# Nanobody variants against a DUF2845 domain protein

The target was a DUF2845 domain-containing protein from Hyphomicrobiales.

Target sequence: MLLAISAAWLGFKALRNLSRKQALTRRREELIGKYGQEVAEEILAGKVWQGMSEPQLLDSWGSPVEVGREVIRNKVKETWKYGQTGKNRFLNRVYLENGIVIGWKN

Starting nanobody, numbered sequentially along the chain: EVQLVESGGGLVRAGGSLRLSCAASLRTFTLGGYYMGWFRQDPGKEREFVAAINWSSGSTSYPDSVKGRFTISKDNARNAVYLQMNNLKPEDTAVYYCAVFRIGGTVDGEDSYWGQGTQVTVSS

A model of the two together, with the target as the first chain:
């Protein structure tokens, strides 16, 4: 009984691991299809760069915890805030202008 | 799903140094998209942020209280972070916790992982 329970649990973990690996492969292929291999690899590595679009930032870092937004004279300025450690405390900020990453701050 | 193992705490005299280590035991989990870092807590007080590294970008963050004295670094091959603590002061005495949390999340969020803590005591 104990050995059978352990074997079933190990089998469950192995199936979950395989399923996750297959999902990662599908995600990589999807990103390559969207952006080409070079950009897809940067996104999979979790990189941020100047000129990056909003969809690419979402694919790389996911949704921010908070977004500050301003519209001034037809410019949409956004601050995407990541890594909340307290009230109004964030580890990273990514700055966008009209949907394009223009810089970031630690 | 992620286990964090801390080591390197202990007793040291003021002005001394310690190096904390934290290794992440990962199975189907990658640290891309996560911060890994250190928090500390005195009994009866709020937890205080000490240091973090954005695993992907390598960007480091520190509060003013430790800036210039503490340095966080990572080892990609070992899925580990290290906290080099120099010029230690009695006020650095605390339990130090390793943490992993999503870049798009909060430290207390659903996808946060915490170690058991390691005691650092700095004597006068």
């Amino acid at each position: 009984m104990l050995l059978a329970i352990s074997a079933a649990w190990l089998g469950f973990k192995a199936l979950r691991n395989l399923s996750r690996k297959q999902a990662l492969t599908r995600r990589r292929e999807e990103l390559i299809g969207k952006y080409g291999q070079e950009v897809a690899e940067e996104i999979l590595a979790g990189k941020v760069w100047q000129g990056m679009s909003e969809p690419q930032l979402l694919d790389s870092w996911g949704s921010p915890v908070e977004v500050g937004r301003e519209v001034i004279r037809n410019k949409v300025k956004e601050t995407w805030k990541y890594g909340q450690t307290g009230k109004n405390r964030f580890l990273n900020r990514v700055y966008l202008e009209n949907g394009i990453v223009i810089g970031w701050k630690n | 799903e992620v286990q964090l193992v801390e080591s390197g705490g202990g007793l040291v005299r003021a002005g001394g140094s310690l190096r904390l280590s934290c290794a992440a035991s990962l199975r189907t989990f990658t640290l891309g998209g996560y911060y890994m870092g250190w928090f500390r807590q005195d009994p009866g007080k709020e937890r205080e942020f000490v240091a973090a590294i954005n695993w992907s970008s390598g960007s480091t963050s520190y509060p003013d209280s430790v800036k210039g004295r503490f340095t966080i670094s990572k080892d990609n091959a070992r899925n580990a972070v290290y906290l080099q603590m120099n010029n230690l002061k009695p006020e650095d005495t605390a339990v130090y916790y390793c943490a992993v949390f999503r870049i798009g999340g909060t430290v207390d969020g659903e996808d946060s992982y915490w170690g058991q803590g390691t005691q650092v005591t700095v004597s006068s």

All structures and outcomes here were computed, with variants judged by predicted interface scores and not by measured affinities.

## 1. Position 56

Mutating serine 56 to arginine in CDR2 raised computed binding. Serine had hydrogen-bonded to the backbone of target Ala45 and rested against Gly46. Arginine lay against both and bonded to the backbone of target Ser60, suggesting that a long hydrogen-bond donor suited this site. Although binder Ile103 lost contact with target Trp61, this variant became the baseline.

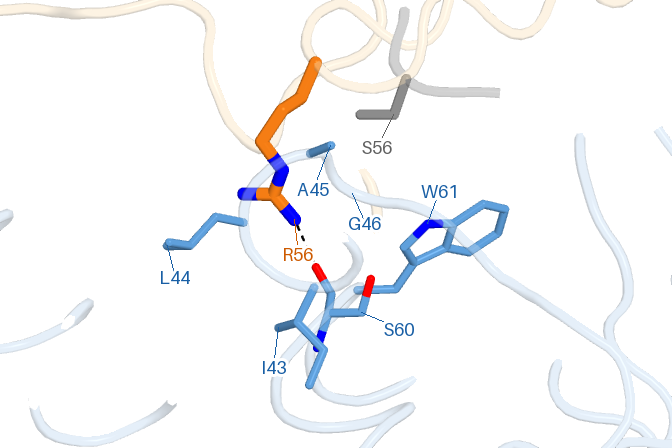
Serine 56 (gray) to arginine (orange), with target Ile43 to Gly46, Ser60 and Trp61 in blue. In every panel, a dashed line is a polar contact in that particular model; some don't hold up in repeat predictions, and the text doesn't count them.

## 2. Position 102

Changing arginine 102 to proline in CDR3 left the score essentially unchanged. Both residues only grazed target Gly83, so the side chain probably contributed little. The baseline was retained.

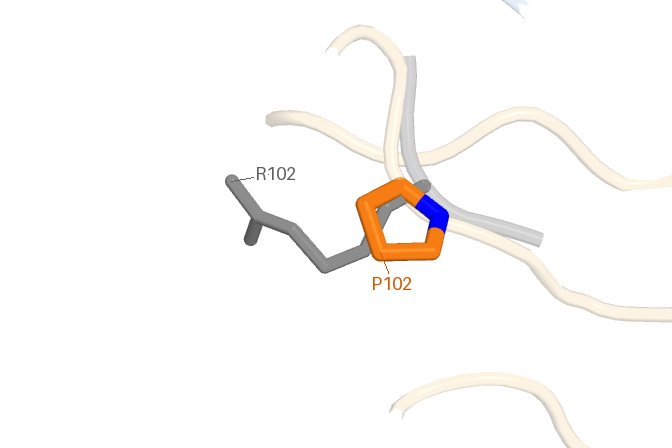
Arginine 102 to proline, with no target residue near enough to be drawn.

## 3. Positions 56, 101 and 104

Arginine 56 to phenylalanine, combined with phenylalanine 101 to valine and glycine 104 to methionine in CDR3, was strongly disfavored by the calculation and was dropped. No reliable binding arrangement emerged. Phenylalanine could not reproduce the arginine's hydrogen bond to target Ser60, and valine offered less surface for target Gly83, Thr85 and Leu91. Methionine may have crowded target Ser63, Val65 and Tyr82, but these effects could not be separated.

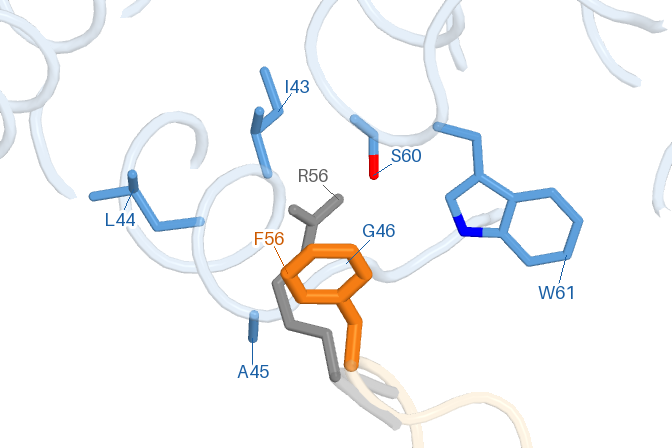
Arginine 56 to phenylalanine, overlaid on the earlier pose, with target Ile43 to Gly46, Ser60 and Trp61.

## 4. Position 29

With phenylalanine 29 changed to serine in CDR1, computed binding stayed about level. Either residue made only marginal contact with target Arg20, so the ring appeared dispensable. Binder Thr106 gained a hydrogen bond to the backbone of target Gln84 without evident benefit, and the baseline stood.

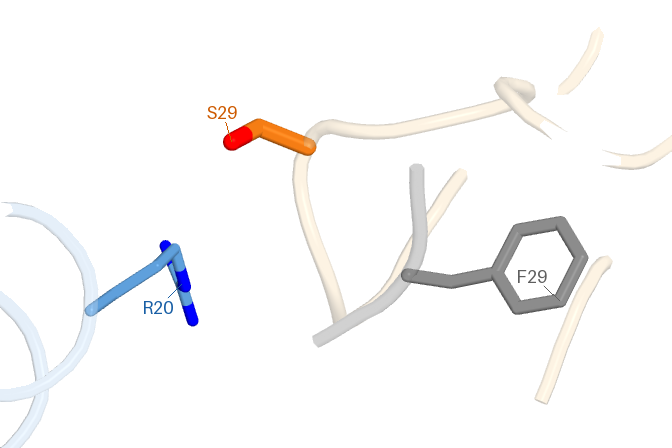
Phenylalanine 29 to serine beside target Arg20, with the old binder overlaid on the new pose.

## 5. Position 56

Arginine 56 to tyrosine was far inferior by the score. The binder could no longer be placed with confidence, and arginine was kept. A rigid ring, even one bearing a hydroxyl, apparently could not follow arginine's path across target Ala45 and Gly46 to the Ser60 backbone.

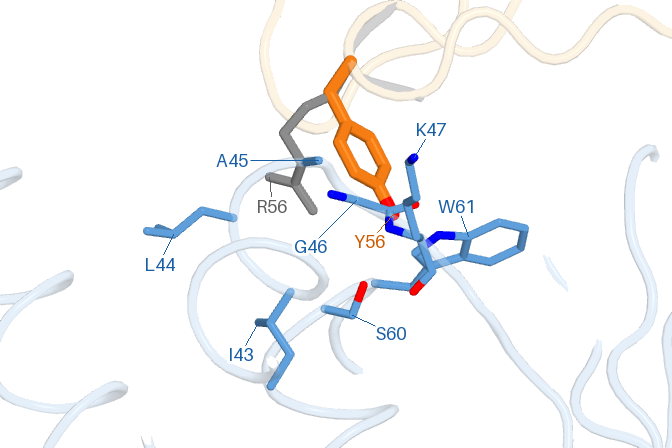
Arginine 56 to tyrosine, overlaid on the earlier pose, with target Ile43 to Lys47, Ser60 and Trp61.

## 6. Positions 103 and 106

Two CDR3 mutations, isoleucine 103 to valine and threonine 106 to serine, gave a variant expected to be a stronger binder. Val103 kept the packing against target Tyr82 and the main-chain hydrogen bond with Gly83, and added contact with Trp61. Ser106 leaned on target Gln84 as threonine had, while binder Ser61 lost its bond to the target Leu91 backbone. The smaller side chains may have let the loop seat better, though neither was tested alone. Both were carried forward.

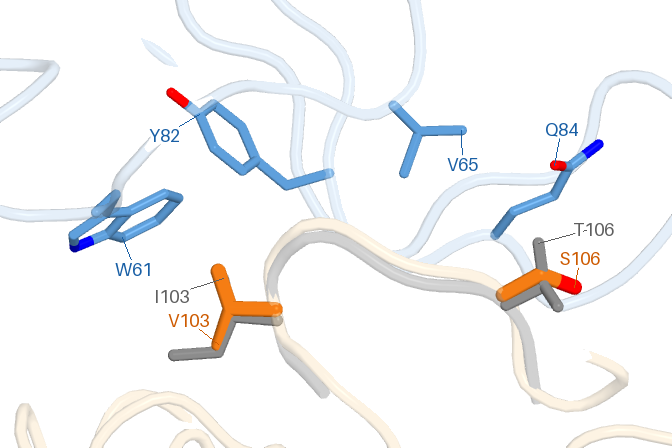
Isoleucine 103 to valine and threonine 106 to serine, with target Trp61, Val65, Tyr82 and Gln84.

## 7. Positions 35 and 56

Tyrosine 35 to glutamine in CDR1, together with arginine 56 to tyrosine, sent computed binding sharply down, and the baseline was kept. Tyr35 had contacted target Gly83, Leu91 and Asn92 and hydrogen-bonded to the last, but the variant gave no dependable structure for comparison. Because Tyr56 alone had caused a similar fall, the result said little about Gln35.

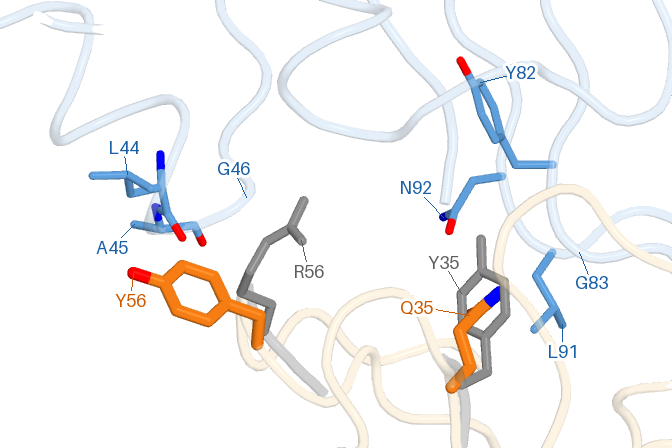
Tyrosine 35 to glutamine and arginine 56 to tyrosine, overlaid on the earlier pose, with target Leu44 to Gly46, Tyr82, Gly83, Leu91 and Asn92.

## 8. Positions 28, 54 and 107

Threonine 28 to aspartate in CDR1, asparagine 54 to isoleucine in CDR2 and valine 107 to isoleucine in CDR3 were jointly favored by the calculation. Asp28 turned simple contact with target Arg16 into a salt bridge. Ile54 packed against target Trp61, which asparagine had scarcely reached, and Ile107 preserved the main-chain bond with target Gln84 and the contact with Thr85. Charge pairing and added hydrophobic contact plausibly outweighed the loss of binder Arg56's packing against target Ala45. All three mutations entered the baseline.

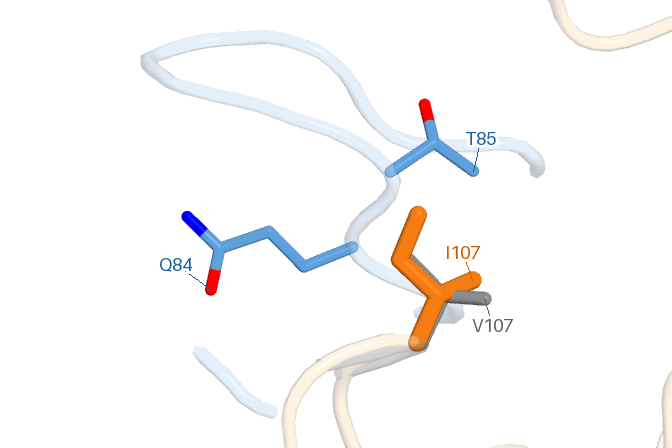
Valine 107 to isoleucine, with target Gln84 and Thr85.

## 9. Positions 35 and 106

A variant with tyrosine 35 changed to phenylalanine and serine 106 to glutamine was expected to be a much weaker binder and was set aside. Phe35 still covered target Gly83, Leu91 and Asn92 but lacked the hydroxyl that had bonded to Asn92. Gln106 gained packing and a hydrogen bond with target Gln84, and binder Arg56 regained contact with target Ala45. The missing bond to Asn92 was thus the likelier cause, although a cost from Gln106 could not be excluded.

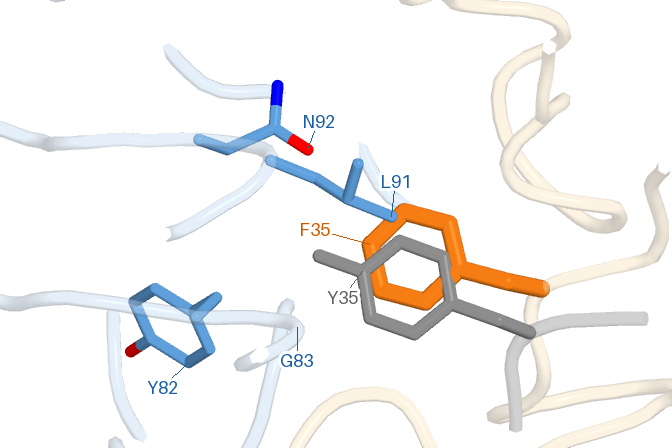
Tyrosine 35 to phenylalanine, with target Tyr82, Gly83, Leu91 and Asn92.

## 10. Positions 56, 103 and 112

Reverting arginine 56 to serine and valine 103 to isoleucine, along with changing serine 112 to asparagine in CDR3, lowered computed binding. The binder shifted on the target: Ser56 bonded to the backbone of target Gly46 instead of Ser60, and Ile103 lacked the main-chain bond with target Gly83. The salt bridge from binder Asp28 also broke, while packing elsewhere was both gained and lost. Position 112 made no consistent contact in either form, which pointed to the reversions as the probable cause. None of the mutations was kept.

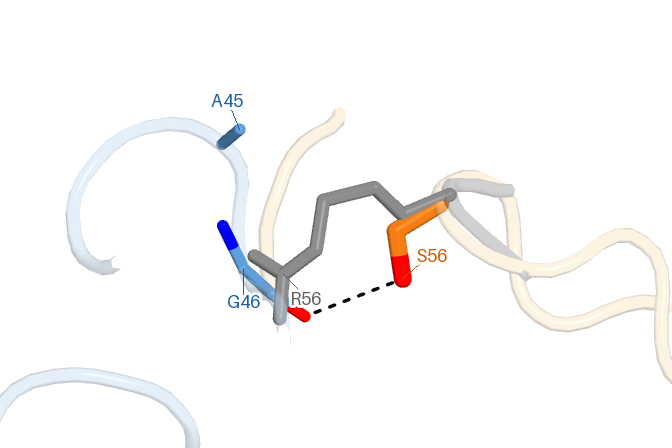
Arginine 56 to serine near target Ala45 and Gly46, with the old binder overlaid on the new pose.

## 11. Positions 28 and 107

Aspartate 28 to arginine with isoleucine 107 to tyrosine was inferior by the score, leaving the baseline in place. Arg28 put a positive charge beside target Arg16, where the salt bridge had been. Tyr107 maintained the contacts with target Gln84 and Thr85, so charge repulsion seemed the better explanation.

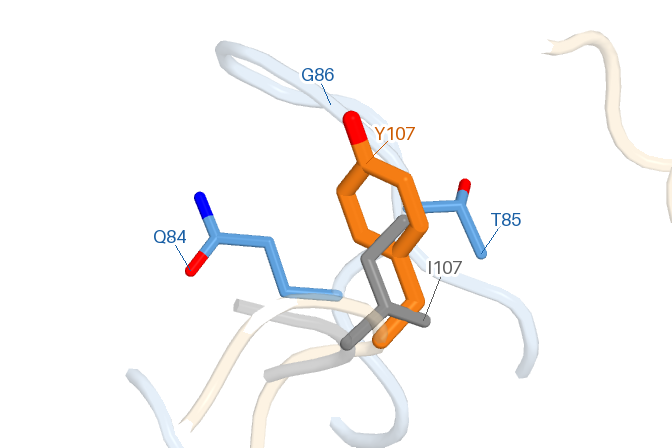
Isoleucine 107 to tyrosine, with target Gln84, Thr85 and Gly86.

## 12. Positions 35, 59 and 102

The combination of tyrosine 35 to glutamine, serine 59 to threonine in CDR2 and arginine 102 to proline was superior by the score and became the baseline. Gln35 gave up the ring's packing but kept a hydrogen bond to target Asn92. Taken with variant 9, this suggested that the bond mattered more than the ring.

Thr59 pressed against target Asn106, which serine had only brushed, and Pro102 made no lasting target contact. Elsewhere, binder Arg56 gained a bond to the target Ile43 backbone, and binder Phe101 lost contact with target Gly83. Proline had been neutral in variant 2, but the gain could not be assigned to any one mutation.

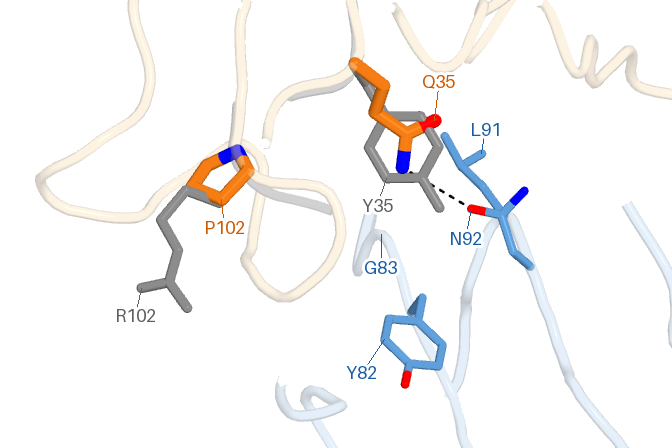
Tyrosine 35 to glutamine and arginine 102 to proline, with target Tyr82, Gly83, Leu91 and Asn92.

## 13. Positions 59, 104 and 105

When threonine 59 was changed to aspartate, glycine 104 to serine and glycine 105 to leucine, computed binding fell steeply. The predicted complex was unreliable, and the variant was discarded. Gly104 had skimmed target Trp61, Ser63, Val65 and Tyr82, and Gly105 had paired its backbone with that of target Gln84. Side chains here may have crowded or distorted the loop, although Asp59 could also have disturbed the contact with target Asn106.

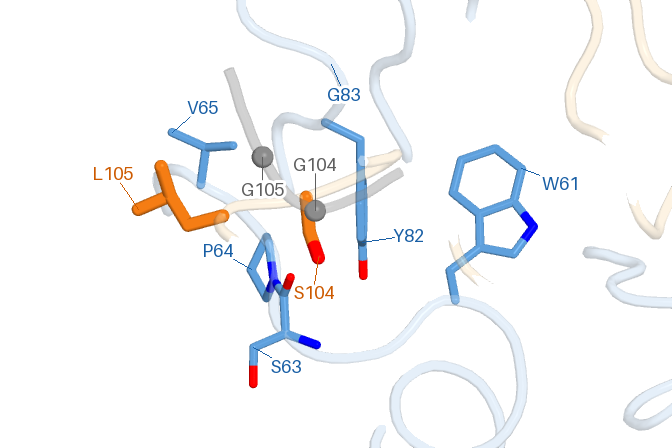
Glycine 104 to serine and glycine 105 to leucine, overlaid on the earlier pose, with target Trp61, Ser63 to Val65, Tyr82 and Gly83.

## 14. Position 56

On the updated baseline, arginine 56 to tyrosine was heavily disfavored by the calculation and was not adopted. Arginine had hydrogen-bonded to the backbone of target Ile43, Leu44 and Ser60, whereas tyrosine made only glancing contact with Leu44 and Ala45. Arginine's branched, positively charged tip probably suited the carbonyls at these helix ends in a way that a lone hydroxyl could not.

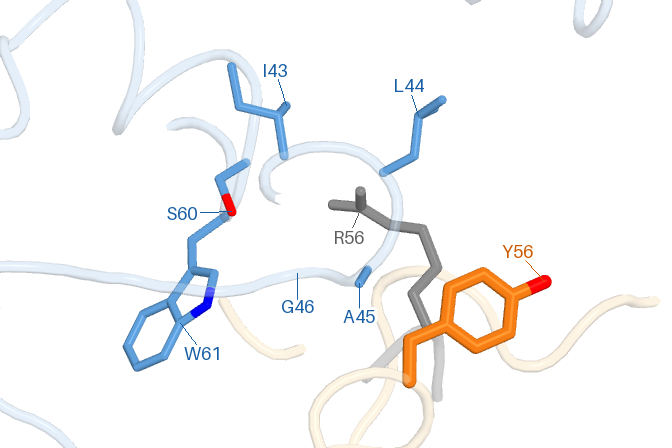
Arginine 56 to tyrosine, with target Ile43 to Gly46, Ser60 and Trp61.

## 15. Position 54

Isoleucine 54 to histidine scored on a par with the baseline, which was retained. Histidine kept the packing against target Trp61, added a hydrogen bond to it and also touched Gly46. The contacts did not explain why these additions brought no gain.

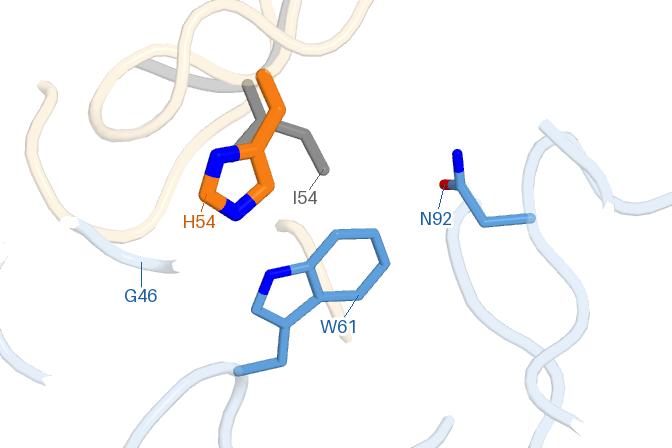
Isoleucine 54 to histidine, with target Gly46, Trp61 and Asn92.

## 16. Positions 28, 101 and 106

Aspartate 28 to serine, phenylalanine 101 to tyrosine and serine 106 to lysine produced a variant expected to bind far more weakly, so the baseline stood. Its placement on the target was too uncertain to reveal a cause. Ser28 removed the charge that had paired with target Arg16, Tyr101 added a hydroxyl to the ring that had met target Leu91, and Lys106 brought bulk and charge near target Gln84.

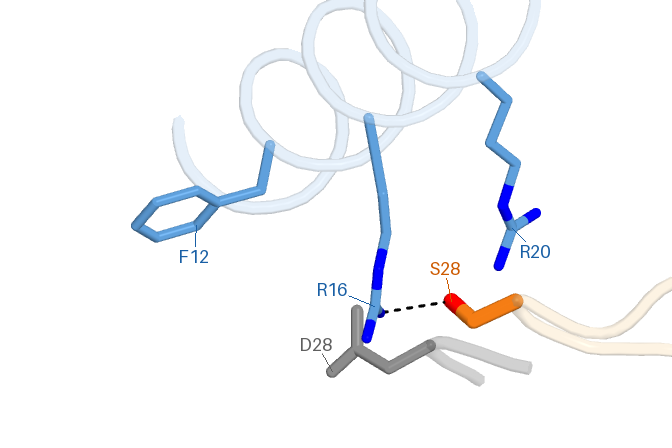
Aspartate 28 to serine, with target Phe12, Arg16 and Arg20.

## Final design and target preferences

Variant 12 was the best design, far superior to the start by the score and with a confidently predicted interface. It carried Asp28, Gln35, Ile54, Arg56, Thr59, Pro102, Val103, Ser106 and Ile107.

Final sequence: EVQLVESGGGLVRAGGSLRLSCAASLRDFTLGGYQMGWFRQDPGKEREFVAAIIWRSGTTSYPDSVKGRFTISKDNARNAVYLQMNNLKPEDTAVYYCAVFPVGGSIDGEDSYWGQGTQVTVSS

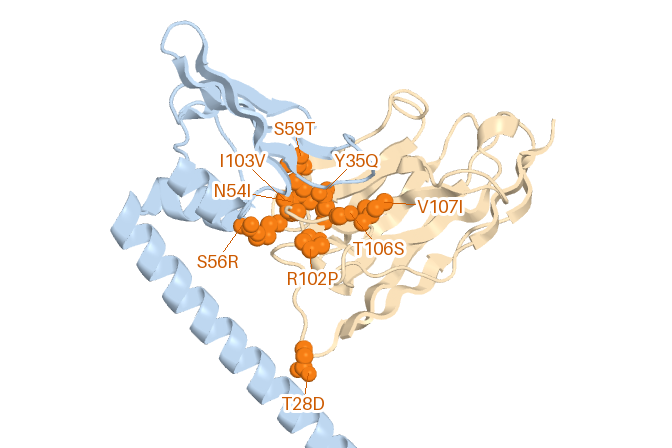
The final complex, with the target in pale blue, the binder in pale orange and side chains that differ from the start as orange spheres.

The predictions most clearly favored arginine at binder position 56, donating hydrogen bonds to the target backbone. Combined mutations gave less direct support for an acidic residue at 28 facing target Arg16, and for a side chain at 35 able to hydrogen-bond to target Asn92. At 54, isoleucine and histidine served about equally against target Trp61.

The favored CDR3 paired its backbone with target Gly83 and Gln84 through Val103, Gly105 and Ile107, with small residues at 104 to 106. Nonpolar packing came from binder Val103 on target Trp61 and Tyr82, binder Phe49 and Phe101 on target Leu91, and binder Phe39 and Ile107 on target Thr85.

The predictions argued against an aromatic residue at 56. Less certainly, they also disfavored positive charge at 28, loss of the polar group at 35, replacement of Phe101 and added bulk at 104 to 106.